Student: What is the target, and where is the site?

Tutor: It is an M24 family metallopeptidase from Lactobacillus, possibly just one domain. The site runs along a strand and takes in the hydrophobic side chains and loops beside it.

Student: The target sequence is MSFPLIVQAGESAARVSGLPSQKGVQAGDMVIFDLGIMKDGYASDVSRTVALGEISPAKWEIYETVWLAQETAARAARPGMTAGELDQVARGVIEEAGYGQYFTHRLGHGIGMQVHEPVNLEPGSKQKLEAGMCFSIEPGIYLPGVGGVRIEDCGWLGEDGFHPFTKTRKDLLLL

The starting design, a 65-residue minibinder, is RKTVSKAELALLAVEYMGIIDDDDDPDGIKVEEVADPDDGDDTYTFDVRKDDGEVLVRVRVEVVR

Modelled complex:
């Protein structure tokens, strides 16, 4: 796998400033990117996880588990479900794989600054999901000594299901 | 043994996610590490902006070992 480096992105303009925290990422590391985007008055986040070089079978397993959890929840989402039911769809995948205690946060949250009331996709929430709501779906596994994965899409809920705004690939990118 | 700086990863993430593209002036793209009180030892935050000063995106890079 090859990737563009800072040299390919620009000859002089792309640089790091501020305090040096310059330690590199080494072969086998998993890296979570969390990008904050503001567009048309809406704040949204996208998370993807990549790896530098080849990774261990354990790291592959948690990656595939998170990826399956995210896709399963995205496919299951429908108006009329509760937020807690949707959280349980993703959490159930992770629990079945044996990693439940390492999925340490809610599945997702509402998106918008003014128009939509925030929703929390969290265990036990009875808030009904309605068409027109916008929210994130972001399961994760954080296993100390092994690695961490989070895969997040934001999107809107239609009558026919969840429609992600984010279209970036979700298979593991090896840099 | 492959090593890539966290700043290089932030720029790669922006390109990978389609925030900047081939039509953008590469000399006008800056990546600046910023202080974030939520950052820990293996978490770094970068602002990506064009020369006009507007932040296009804030990228948090989290290395989990």
């Amino acid at each position: 796998m090859s990737f563009p480096l800072i040299v390919q992105a620009g000859e002089s303009a792309a640089r790091v400033s501020g305090l040096p925290s310059q330690k590199g990422v080494q072969a086998g590391d998993m890296v979570i990117f969390d990008l904050g985007i503001m567009k048309d008055g809406y704040a949204s986040d996208v998370s993807r996880t990549v790896a530098l070089g080849e990774i261990s079978p354990a790291k592959w397993e948690i990656y595939e588990t998170v990826w399956l959890a995210q896709e399963t929840a995205a496919r299951a989402a429908r108006p009329g479900m509760t937020a807690g039911e949707l959280d349980q769809v993703a959490r159930g995948v992770i629990e079945e794989a044996g990693y439940g205690q390492y999925f340490t946060h809610r599945l997702g949250h509402g998106i918008g600054m003014q128009v939509h009331e925030p929703v929390n996709l969290e265990p036990g929430s009875k808030q009904k999901l309605e068409a027109g709501m916008c929210f994130s779906i972001e399961p994760g596994i954080y296993l100390p000594g092994v690695g961490g994965v989070r895969i997040e899409d934001c999107g809107w809920l239609g009558e026919d299901g969840f429609h992600p705004f984010t279209k970036t690939r979700k298979d593991l990118l090896l840099l | 043994r492959k090593t890539v700086s966290k700043a290089e990863l932030a720029l790669l993430a922006v390109e990978y996610m389609g925030i900047i593209d081939d039509d953008d002036d590469p000399d006008g793209i800056k990546v600046e590490e910023v202080a974030d009180p939520d950052d820990g030892d293996d978490t770094y935050t970068f602002d990506v902006r064009k020369d006009d000063g507007e932040v296009l995106v804030r990228v948090r890079v989290e290395v989990v070992r």

How do they meet?

Tutor: The binder's third strand pairs with target I32, D34 and G36, its helix lies against target F33 and L173, and both its ends touch the target. All the structures and binding effects here come from a prediction model, not from laboratory tests.

Student: Would the binder change Y44→T be considered affinity-maturing?

Tutor: Yes, predicted affinity improves, so this becomes the working design. Neither side chain, on the second strand, touches the target steadily, and binder K2 and M17 lose some contacts, so the interface leaves the gain unexplained.

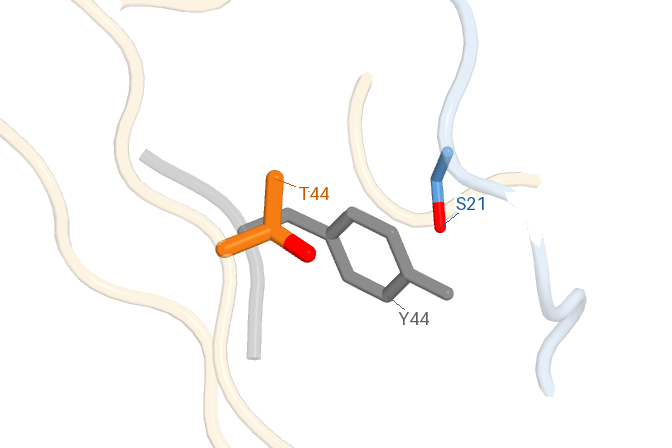
Y44→T near target S21, with the old side chain gray, the new one orange and target residues blue. Each close-up shows one of several predicted models, with close polar atoms joined by dashes; only those that persist from model to model count as bonds in the text.

Student: Is R65→N favourable or unfavourable for binding?

Tutor: Favourable in the prediction, and it is kept. The C-terminal arginine makes a salt bridge with target D29 and a hydrogen bond to target G24's backbone. Asparagine retains only the backbone bond to target G145. The lost contacts seem dispensable, though why binding should improve is unclear.

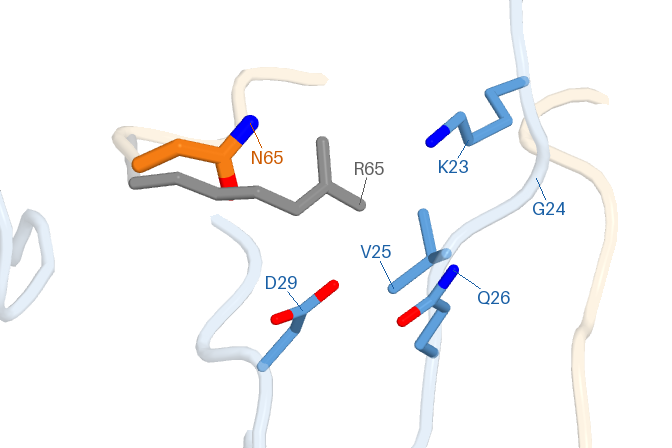
R65→N beside target G24, Q26 and D29.

Student: If you tried R58→A, what would you anticipate?

Tutor: A predicted decline, so arginine stays. Both residues make the third strand's backbone bond to target G36, but the pose shifts. Alanine's weaker preference for strands may contribute.

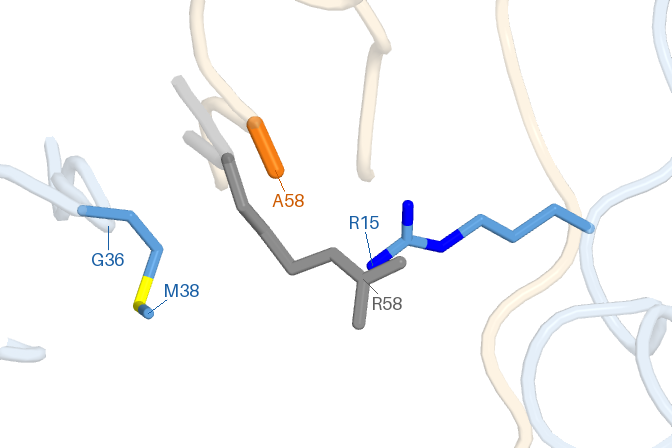
R58→A with target R15, G36 and M38.

Student: Would E33→K mature affinity?

Tutor: No, it erodes modelled affinity and is dropped. On the first strand, glutamate only grazes target S17 and L19, whereas lysine rests against target V16. The binder shifts, bringing its E62 near the like-charged target D34 and breaking its N65 bond to target G145, which may outweigh the new contact.

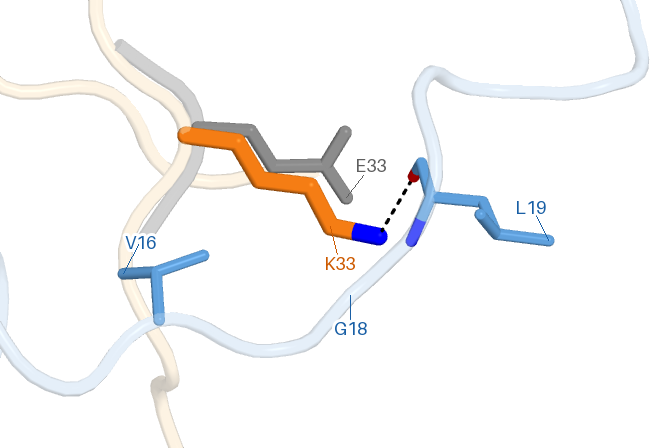
E33→K near target V16, G18 and L19, with the old binder overlaid on the new pose.

Student: Is V4→I favourable or unfavourable?

Tutor: Unfavourable, by prediction, so valine stays. In the N-terminal loop, both bond to target V25's backbone and touch target L52. Isoleucine also leans on V25, and the pose moves. Extra contact need not mean a better fit.

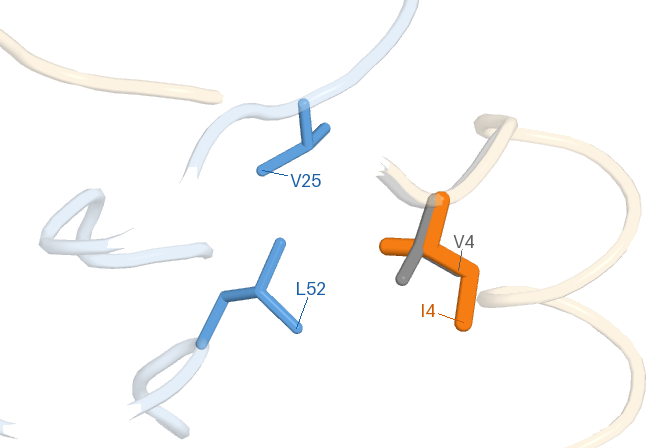
V4→I with target V25 and L52, the old binder overlaid on the new pose.

Student: What would you anticipate from V64→W?

Tutor: Essentially no change in predicted binding, so it is not kept. Near the C-terminus, valine lies against target G147 and G148. Tryptophan also reaches target I32 and Y142 and makes a backbone bond with target M30. But the binder shifts, and its V63 and N65 lose their hold on target V31 and G145, perhaps cancelling the benefit.

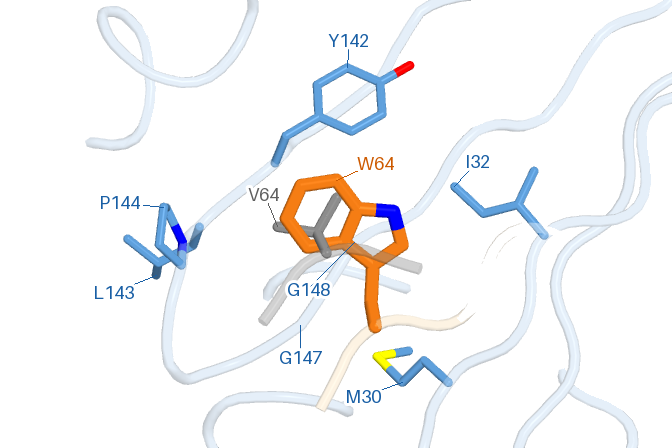
V64→W among target M30, I32, Y142, G147 and G148.

Student: Is L12→A an affinity-maturing change?

Tutor: No, computed affinity falls, and leucine stays. From the helix, leucine reaches target F3 and L175, while alanine only brushes L175 and the pose moves. A methyl group is probably too short to cover that hydrophobic surface.

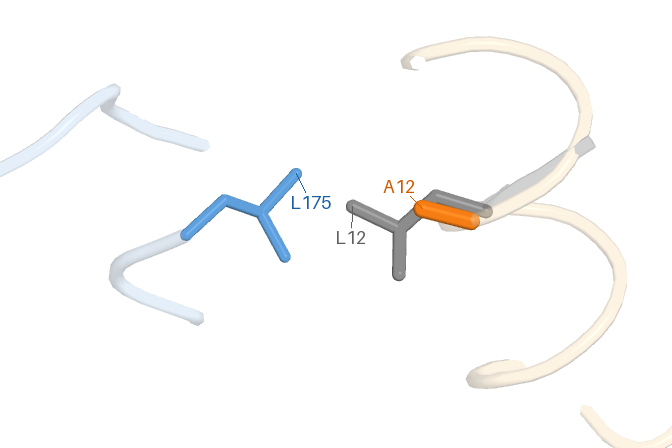
L12→A facing target L175, with the old binder overlaid on the new pose.

Student: Is V4→N favourable or unfavourable?

Tutor: It is predicted to be unfavourable and is discarded. The backbone bond to target V25 survives, but contact with target L52 goes and the binder shifts. A polar amide is presumably a poor partner for that leucine.

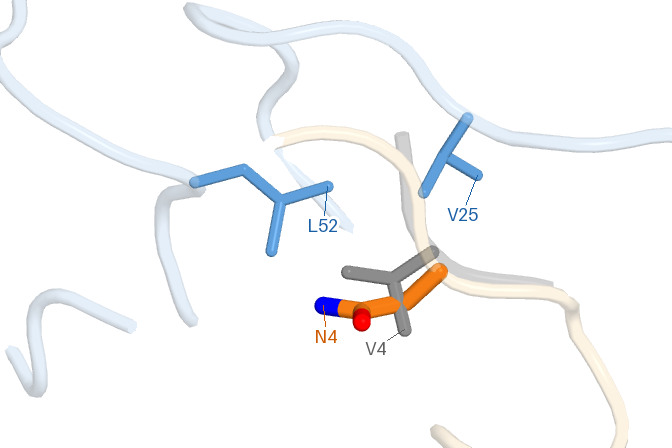
V4→N with target V25 and L52, the old binder overlaid on the new pose.

Student: What would you anticipate from V4→M, L9→M, Y16→R and M17→L together?

Tutor: A predicted improvement, and all four enter the working design. M4 keeps valine's contacts. On the helix, M9 retains target V25, V31 and F33 and adds V50, A51, L52 and L175. R16 gives up target V50, T168 and R169, keeps L173 and gains L175. Binder L17 trades target L35 for R169 and L173, still touching R48 and T168. Flexible methionine may fill the hydrophobic patch better, but the pose shifts, and no single change can take the credit.

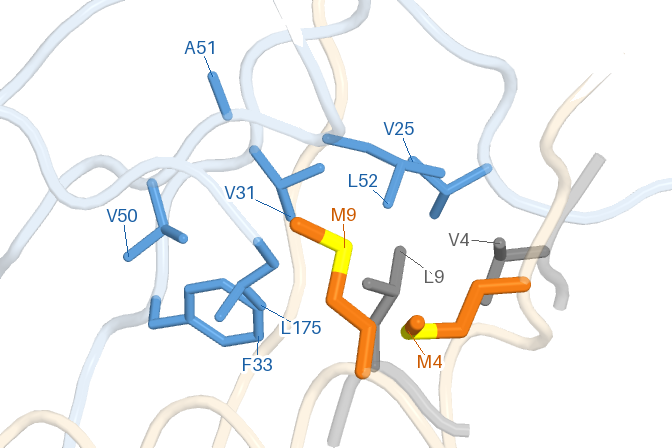
L9→M and V4→M against target V25, V31, F33, V50, A51, L52 and L175.

Student: Would a trial combining L56→I, R58→P, V59→A and V61→K mature affinity?

Tutor: No, predicted binding is far worse, and none is kept. With no reliable pose, I can only reason from the old third strand. Proline lacks the amide hydrogen for pairing near target G36, alanine would cover less of target F33 and L35, and lysine would put a charge against F33. Position 56 hardly touches the target to begin with. The blame cannot be divided.

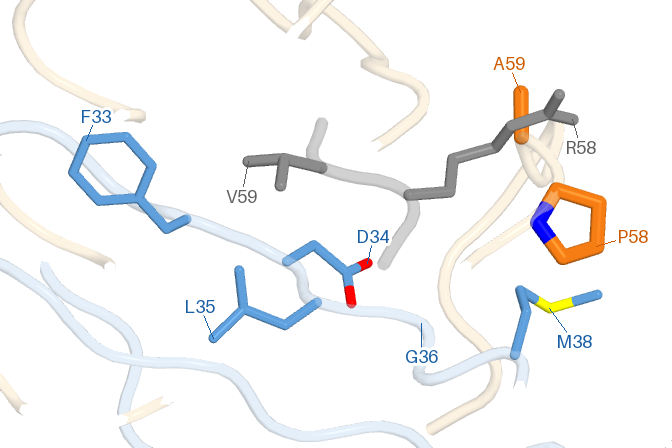
R58→P and V59→A along target F33, D34, L35 and G36, with the variant overlaid on the earlier pose.

Student: Are A13→F and V64→N together favourable or unfavourable?

Tutor: Unfavourable in the model, so both are dropped. The helix alanine touches only target F33, and phenylalanine adds target L35, R48, V50 and L173. However, the pose shifts, binder M9 loses target V50 and A51, and binder L17 loses target R48. The ring may crowd its neighbours, though N64 also loses target G147, so either change could be responsible.

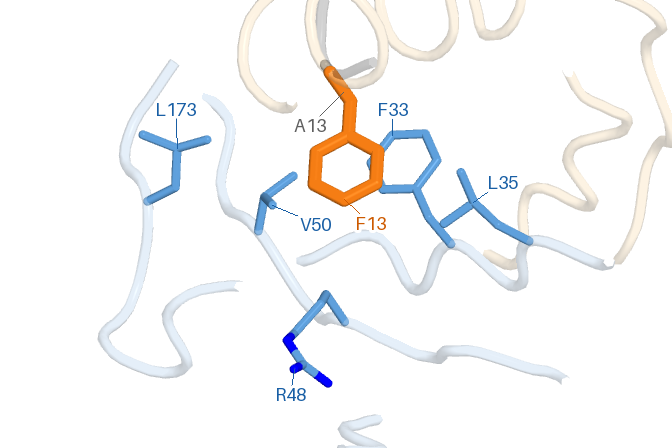
A13→F among target F33, L35, R48, V50 and L173, with the old binder overlaid on the new pose.

Student: What would you anticipate from L12→Q, A35→I, V59→R and R60→N?

Tutor: A steep predicted decline, so the working design stands. The model cannot place this variant with confidence. Glutamine and arginine replace hydrophobic contacts with target L175 and with target F33 and L35, making them plausible suspects. Binder R60 pairs with target D34 through its backbone, and binder A35, in a loop, has no steady contact.

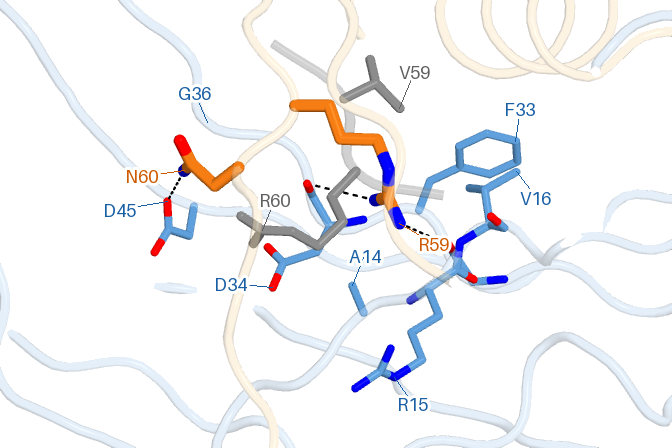
V59→R and R60→N near target I32, F33, D34 and G36.

Student: Would I19→M, E32→W, E33→I and L56→W together mature affinity?

Tutor: No, modelled affinity drops sharply, and all are discarded. Before the changes, the loop residue I19 sits against target L35 and I37, binder E32 touches target P4, and binder E33 and L56 make only glancing contact. Two bulky tryptophans could disturb the fold or docking, but without a trustworthy pose the cause stays open.

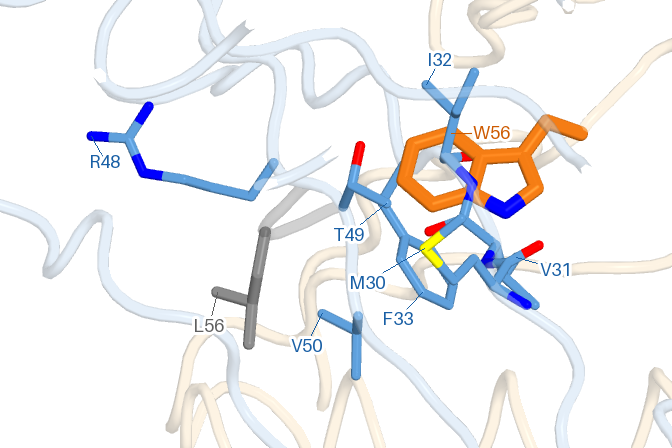
L56→W with target V31, I32, F33, R48 and V50, the variant overlaid on the earlier pose.

Student: Is E62→Y favourable or unfavourable?

Tutor: Neither; it looks neutral in the prediction, and glutamate stays. Both pair with and lie against target I32 from the third strand. As the pose shifts, tyrosine exchanges the salt bridge to target R150 for contact with target Y142, apparently an even trade.

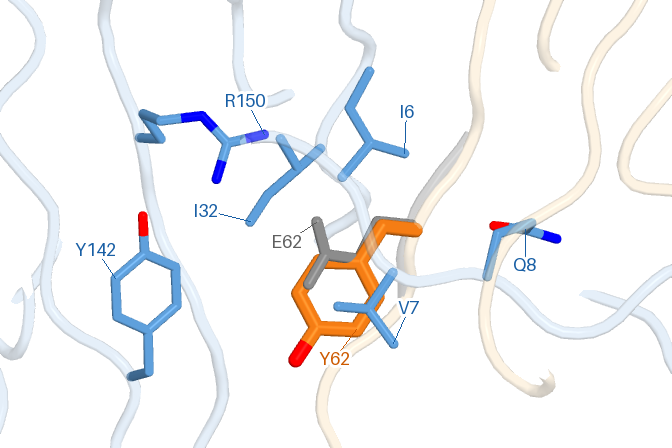
E62→Y with target I32, Y142 and R150.

Student: If you tried L17→V, what would you anticipate?

Tutor: A large predicted decline, so leucine stays. Valine keeps target T168 and gains L35 but loses R48, R169 and L173. The binder shifts, and its M9 lets go of target V50, A51 and L52. Valine is shorter than leucine or the original methionine and less suited to a helix, so it probably seats this helix poorly.

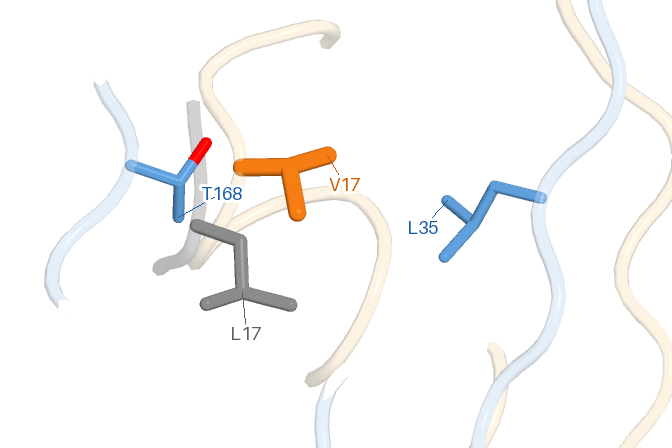
L17→V with target L35 and T168, the old binder overlaid on the new pose.

Student: Would K2→F with R60→K be considered affinity-maturing?

Tutor: Yes, the pair raises predicted affinity and joins the working design. Near the N-terminus, F2 keeps the backbone bond with target A27 and the contact with target L52, but loses lysine's hydrogen bond to target L175. K60 preserves the strand pairing with target D34. An aromatic ring may suit L52 better, though neither change appears alone.

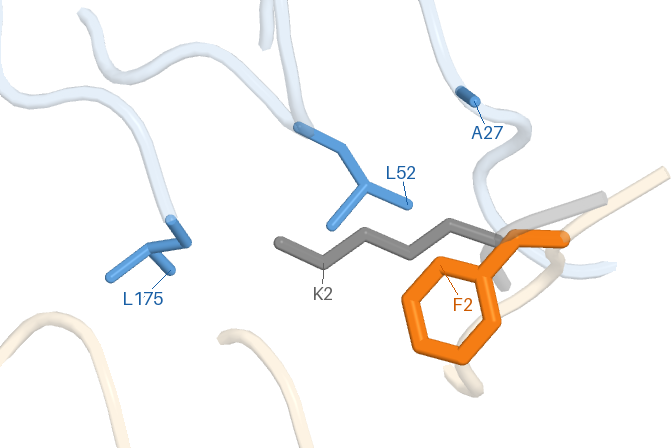
K2→F with target A27, L52 and L175.

Student: Is R1→Q favourable or unfavourable?

Tutor: Neither; predicted binding is about the same, so arginine remains. A hydrogen bond to target A27's backbone gives way to one with target Q26, and binder F2 gains contact with A27. One polar contact seems to replace another.

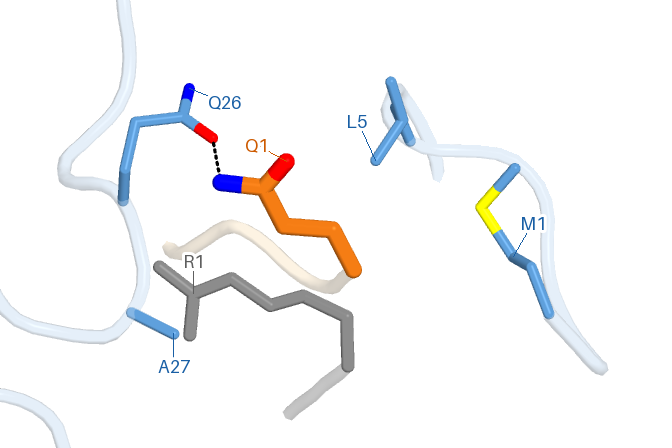
R1→Q near target Q26 and A27.

Student: Which design is best overall?

Tutor: The one carrying K2→F, V4→M, L9→M, Y16→R, M17→L, Y44→T, R60→K and R65→N. It has a confidently modelled interface and is predicted to bind far better than the start.

Its sequence is RFTMSKAEMALLAVERLGIIDDDDDPDGIKVEEVADPDDGDDTTTFDVRKDDGEVLVRVKVEVVN

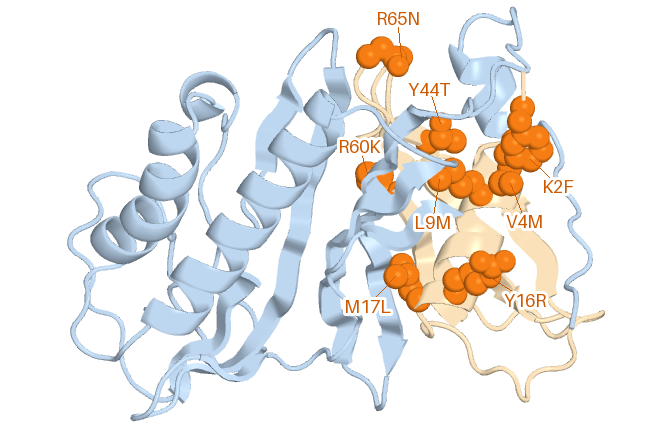
The final complex, with the target pale blue, the binder pale orange and side chains that differ from the start as orange spheres.

Student: So what does this target want from a binder?

Tutor: The predictions favour a strand whose positions 58, 60 and 62 pair with target G36, D34 and I32, with valines at 59 and 61 covering target F33. On the helix, they favour methionine at 9 in the patch around target V31 and V50, leucine at 12 against target L175, and leucine at 17 against target R48 and L173, with 13 probably best left small. Hydrophobic residues at 2 and 4 meet target L52, though fit matters, since isoleucine at 4 fares worse than valine. The salt bridges from 62 and 65 look optional.

They argue against shortening 12 or 17, alanine at 58, lysine at 33 and asparagine at 4. On the evidence of combined changes only, they also discourage proline in the pairing strand and charges facing target F33.